The target was an outer membrane adhesin-like protein.

Target sequence: MNYKPVKAVMLRNNDKFIDVDGVITVTNFKMNFREDIVTFTATKEDGSTSERWIAMDRLVNKVVG

Starting nanobody (VHH), numbered sequentially along the chain: QVQLQESGGGLVQAGGSLRLSCAASGNTISNYDIGWYRQAPGKEREFVAAIFTGGRTTYADSVKGRFTISRDNAKNTVYLQMNSLKPEDTAVYYCASDLGGYWGQGTQVTVSS

Computed backbone of the complex, before any changes:
């Protein structure tokens, strides 16, 4: 699996990144410039979802290729 | 993986103070950005404050100047010091990690007038 470190603010809907417990798919992506975070719905490989937040400048390993 | 456990909630008079704790187990808390969120009955969960791995902090406008988030790495714990509490601050308070999306079970804060 190929991946590239990107700032969380560069993620887009339907991107995937390698999280602590596996790969998640990003949907409902929103920027919150006042708190300097992004929020999104994460879908895990088993189909479960959760609400997530990450600092805009946090590097995440986006899945590429 | 990390498990997060909140404590320190309770009943307090308006104008009073509480300190909430978010204790981590299973991993080192300083590897995560940690945020506090709150949810009042019938309302959506809202952002309160966060402390980032580098130590920078950010706050919702409704709590700026009244709440302070901090981290004690030796105790593997993040704190939310809440001063000048208002009835509007009544909620269940949750701590959450950025990576892994781990949430605590919540601690109730009730501010009486």
């Amino acid at each position: 699996m190929n991946y590239k470190p990107v700032k969380a603010v560069m993620l887009r809907n339907n991107d995937k990144f390698i999280d602590v417990d596996g790969v998640i798919t990003v949907t409902n992506f929103k920027m919150n410039f006042r708190e300097d975070i992004v929020t999104f719905t994460a879908t895990k490989e088993d189909g479960s979802t959760s609400e997530r937040w990450i600092a805009m400048d946090r590097l995440v390993n986006k899945v590429v290729g | 993986q990390v498990q997060l456990q909140e404590s320190g909630g309770g009943l307090v008079q308006a104008g009073g103070s509480l300190r909430l704790s978010c204790a981590a187990s299973g991993n080192t808390i300083s590897n995560y950005d940690i945020g506090w969120y709150r949810q009042a009955p019938g309302k959506e969960r809202e952002f309160v404050a966060a402390i980032f791995t580098g130590g920078r902090t950010t706050y919702a406008d409704s709590v700026k100047g009244r709440f302070t988030i901090s981290r004690d790495n030796a105790k593997n714990t993040v704190y939310l010091q809440m001063n000048s509490l208002k009835p509007e601050d009544t909620a269940v308070y949750y701590c959450a990690s950025d990576l892994g999306g781990y949430w605590g079970q919540g601690t109730q804060v009730t501010v009486s007038s």

All structures and effects on binding described here were computed rather than measured.

The first variant, G101Q+Y102H in CDR3, was far inferior by the score to the starting design, which remained the parent. In the parent, Y102 hydrogen-bonded to target D21 and G101 grazed target R52, whereas the variant could not be placed reliably on the target. The shorter histidine may have failed to reach D21, or glutamine may have hindered a loop shape available to glycine, but these effects were not separated.

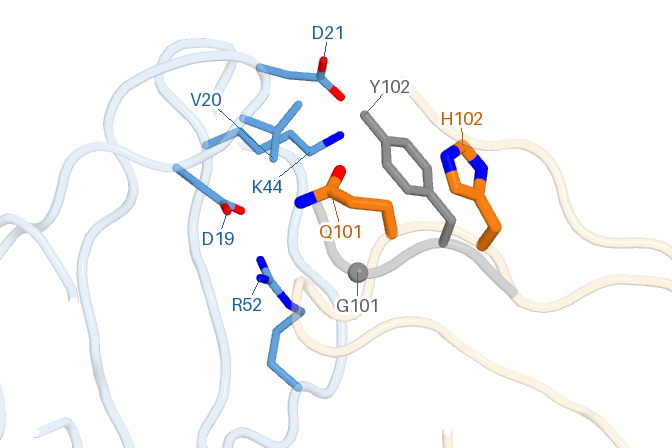
G101Q+Y102H is laid onto the parent's pose near target D19, V20, D21 and R52, with old side chains in gray, new ones in orange and target residues in blue. Here and below, any dashes link polar atoms that lie close in one sampled model; some don't hold up in repeat predictions, and the text doesn't count them.

T28P+L99I scored about level with the parent and was not kept. Binder position 28, in CDR1, made no lasting target contact as either residue. In CDR3, L99 had rested against target R58, while I99 lay against target V20, as did binder Y102 in this variant. The new packing may simply have offset the old.

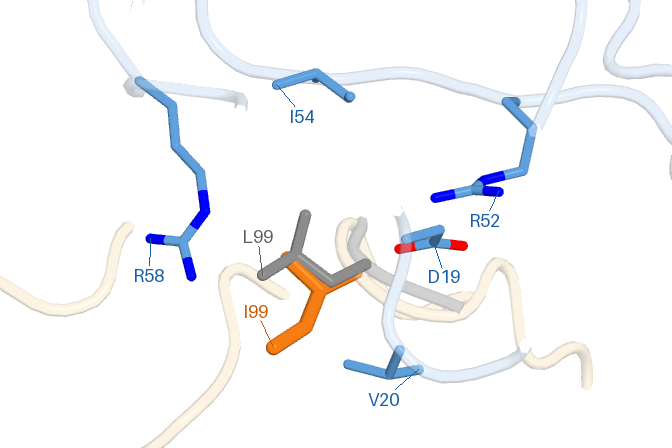
L99I is shown with target V20, R52, I54 and R58.

By the score, L99W was inferior to the parent. Leucine had packed against target R58, but no dependable pose emerged with tryptophan. The indole ring was possibly too bulky for a position that had accepted leucine and isoleucine.

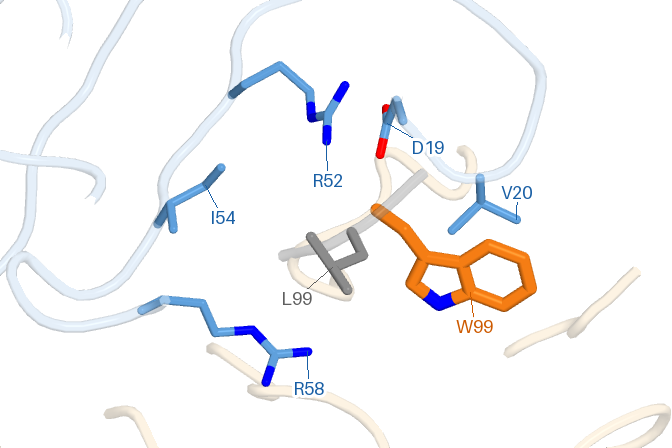
L99W is overlaid on the parent's pose beside target V20, I54 and R58.

N31E+L99E also proved inferior. Binder N31, in CDR1, had lightly touched target R58, the residue against which L99 packed. Although glutamates might be expected to suit a nearby arginine, the variant's placement was uncertain. Losing the nonpolar side chain at position 99, or adding negative charge near target D19, may have outweighed any attraction.

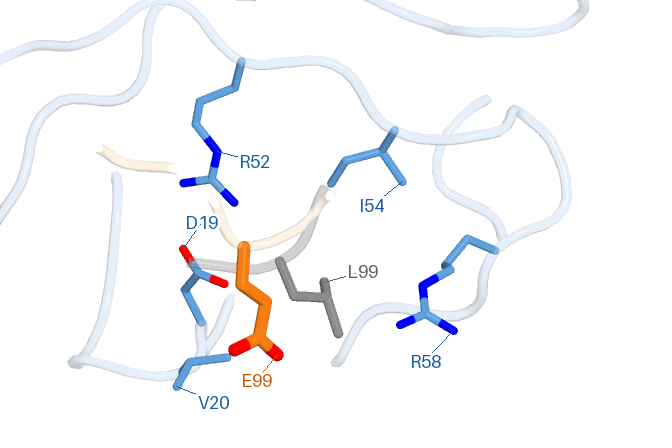
L99E is laid onto the parent's pose with target D19, R52 and R58.

The CDR2 substitution T58L scored far below the parent. Binder T58 had packed against target E35 and hydrogen-bonded to its backbone. A leucine side chain is larger and cannot form such a bond, which plausibly explained the result, although the variant gave no reliable structure to confirm it.

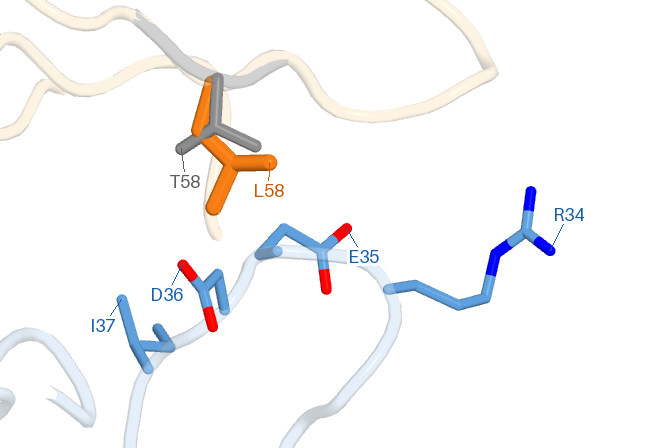
T58L is superimposed on the parent's pose next to target R34, E35, D36 and I37.

G101E+Y102W was likewise far inferior by the score. It replaced the binder glycine bordering target R52 and the tyrosine bonded to target D21, and the resulting complex was poorly defined. Tryptophan retains an aromatic ring but lacks the hydroxyl, a possible cause that could not be distinguished from the loss of glycine.

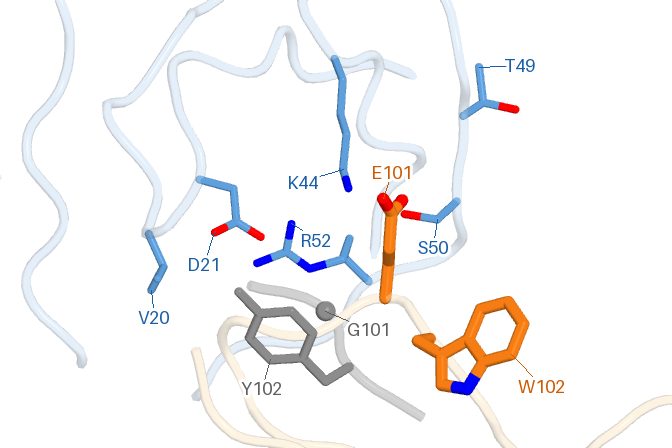
G101E+Y102W is placed on the parent's pose among target V20, D21, K44 and R52.

With R56Q+G101I, the score fell steeply relative to the parent. Binder R56, in CDR2, had formed a salt bridge with target D36 that neutral glutamine could not reproduce, and isoleucine put a branched side chain where G101 had skirted target R52. The variant lacked a trustworthy pose, and either substitution could have been responsible.

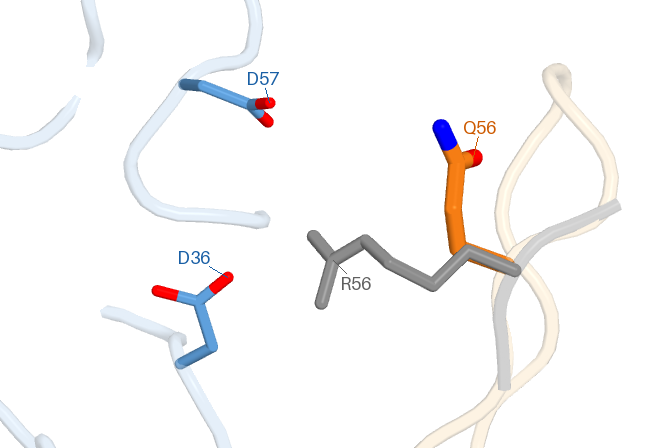
R56Q is laid onto the parent's pose near target D36 and D57.

A50M, in CDR2, was far inferior to the parent. The methyl group of binder A50 had sat against target W53, which was also flanked by binder D33 and Y37. Methionine yielded no convincing complex, probably because its longer side chain needed space occupied by the tryptophan ring.

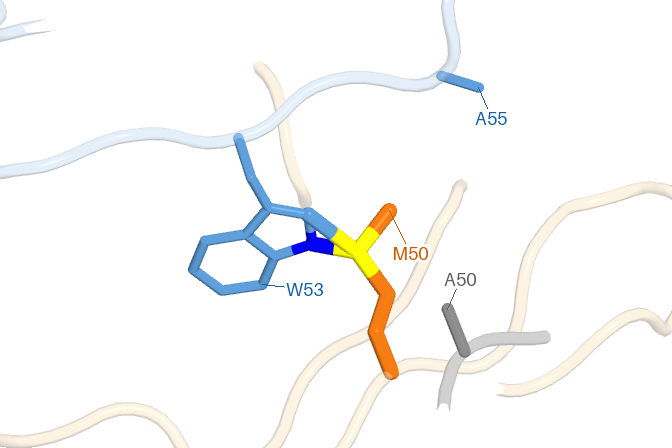
A50M is shown beside target W53 and A55.

The score also ranked D98M as greatly inferior. In the parent, this CDR3 aspartate formed a salt bridge with target R58, packed against target W53, I54 and R58, and made a backbone hydrogen bond to target R52. The variant could not be positioned with confidence. Methionine offers nonpolar surface but no charge, so the result suggested a need for the short, acidic side chain.

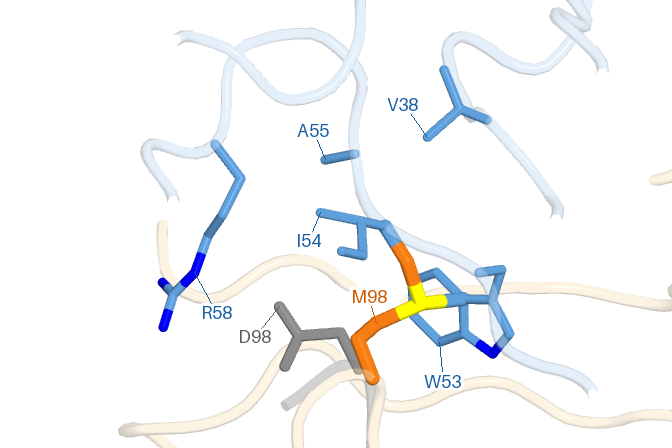
D98M is shown with target W53, I54, A55 and R58.

L99P was superior by the score and became the parent. Whereas leucine had packed against target R58, proline only brushed target V20 and R58, and the surrounding contacts shifted. Binder D98 gained a salt bridge with target R52 while losing its backbone hydrogen bond to that residue and its packing against target W53. Binder A96 came to rest on W53, and the backbone hydrogen bond from binder G100 to target D19 disappeared. Because proline restricts the backbone, the benefit may have come from a more favorable CDR3 shape rather than from its own contacts.

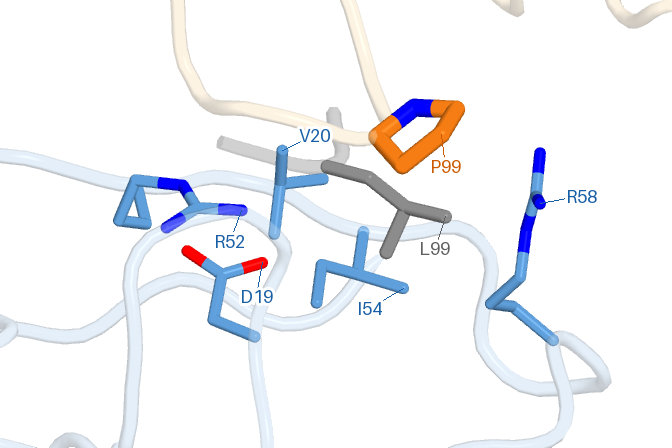
L99P is shown among target D19, V20, R52, I54 and R58.

Against this new parent, P99Y+G100S was far inferior. Binder P99 had made only glancing contact with target V20 and R58, as had G100 with target D19, V20 and R52, yet no reliable pose survived their replacement. Proline and glycine may have mattered chiefly for loop geometry, and tyrosine, like tryptophan earlier, may have been too large.

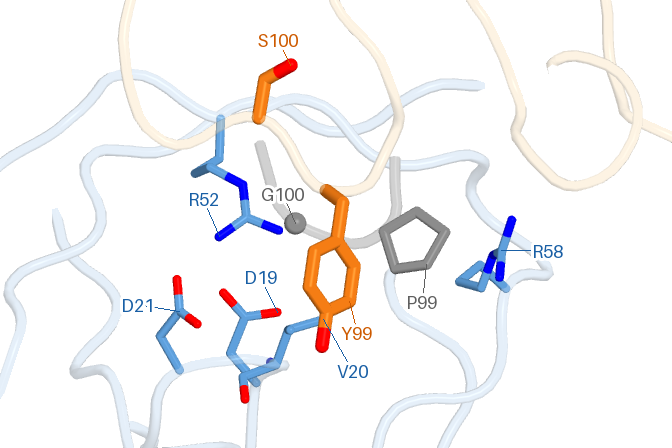
P99Y+G100S is overlaid on the parent's pose near target D19, V20, R52 and R58.

D98Q lowered the score sharply. The parent's aspartate formed salt bridges with target R52 and R58 and lay against target I54, while the glutamine variant had no well-defined placement. A polar, neutral side chain thus failed as methionine had, supporting the inference that negative charge mattered here.

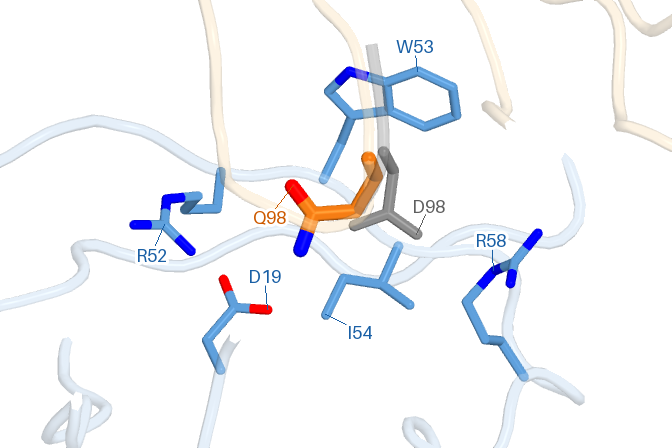
D98Q is shown with target R52, W53, I54 and R58.

D98Q+G101Q was also far inferior to the parent by the score. It removed the charge that paired with target R52 and R58, together with the glycine beside R52, and again left the pose uncertain. Since D98Q alone had been strongly unfavorable, the variant showed only that G101Q did not rescue it.

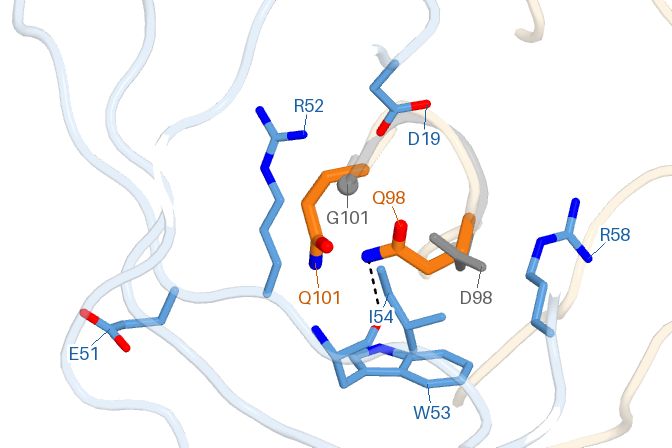
D98Q+G101Q is shown near target D19, E51, R52 and R58.

T53R+A96S scored as superior to the parent, and both substitutions were carried forward with L99P. In CDR3, S96 preserved alanine's packing against target W53 and added a hydrogen bond to it, as suits a small hydroxyl beside an indole. Binder P99 also settled against target V20. In CDR2, T53 had made no stable target contact, and the new arginine lay close to target R58, a pairing of like charges that did not explain an improvement. The serine offered the clearer rationale, but neither substitution was tested alone.

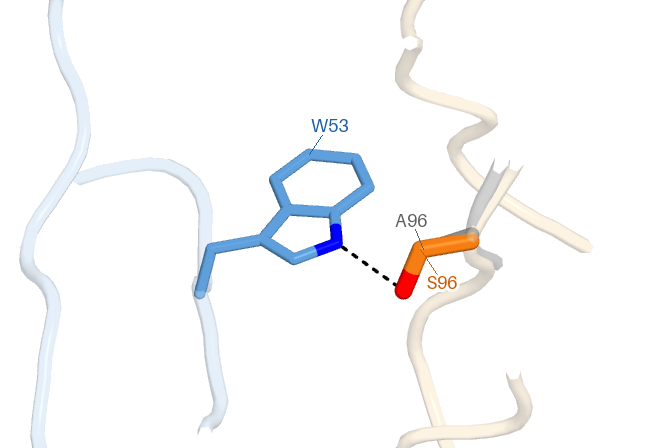
A96S is shown beside target W53.

F52Q was inferior to this parent by the score. The ring of binder F52, in CDR2, had covered target I37 and A55, whereas glutamine only skimmed A55. A flexible, polar side chain was apparently a poorer match for this nonpolar strand surface.

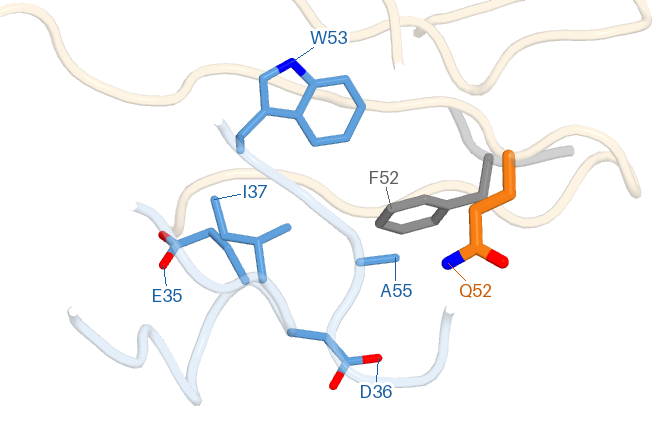
F52Q is shown with target I37, W53 and A55.

F52V+Y102I was inferior as well and was not retained. Valine scarcely reached target A55 and lost the packing against target I37, while I102 lost the hydrogen bond to target D21 and made no persistent contact. Binder R56 gained a salt bridge with target D57, but binder D98 no longer packed against target R58. Valine was perhaps too short despite being nonpolar, although its effect was not isolated from that of Y102I.

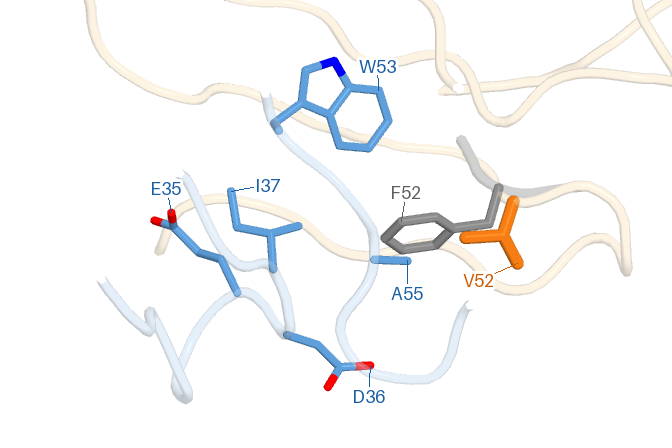
F52V is shown near target E35, I37, W53 and A55.

The best design overall carried T53R+A96S+L99P. It was far superior to the starting design by the score, and its interface was predicted with moderate confidence.

Final sequence: QVQLQESGGGLVQAGGSLRLSCAASGNTISNYDIGWYRQAPGKEREFVAAIFRGGRTTYADSVKGRFTISRDNAKNTVYLQMNSLKPEDTAVYYCSSDPGGYWGQGTQVTVSS

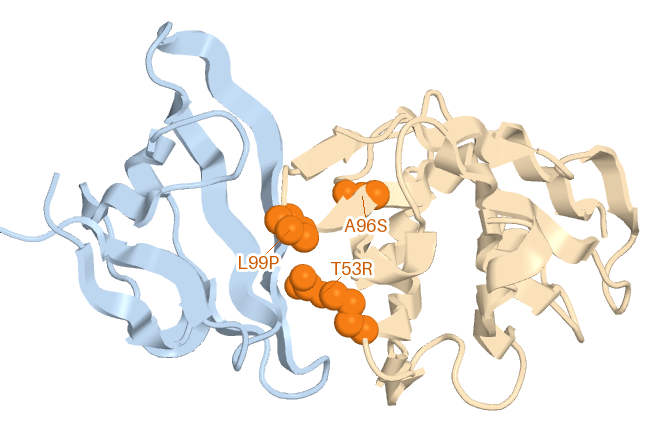
The final complex is shown with the target in pale blue, the binder in pale orange and the side chains of T53R+A96S+L99P as orange spheres.

Taken together, the predictions favored a binder that enclosed target W53 without crowding it, using small side chains at positions 50 and 96 alongside D33 and Y37. They favored an acidic residue at binder position 98, paired with target R52 and R58, and a large nonpolar ring at position 52 over target I37 and A55, with framework F47 against target E35 and I37. Binder T58 and W103 hydrogen-bonded to the target backbone at E35 and E51, respectively, and Y102 bonded to target D21. Binder R56 and D61 complemented the charges of target D36 and R34, though of these peripheral polar residues only T58 was varied alone. In CDR3, the preferred loop had proline at position 99 followed by the original glycines, which were only ever replaced in combination with other substitutions. The predictions argued against bulk at positions 50 and 99, loss of charge at 98, and removal of the hydroxyl at 58 or the ring at 52, and, less certainly, against replacing R56, G100, G101 or Y102.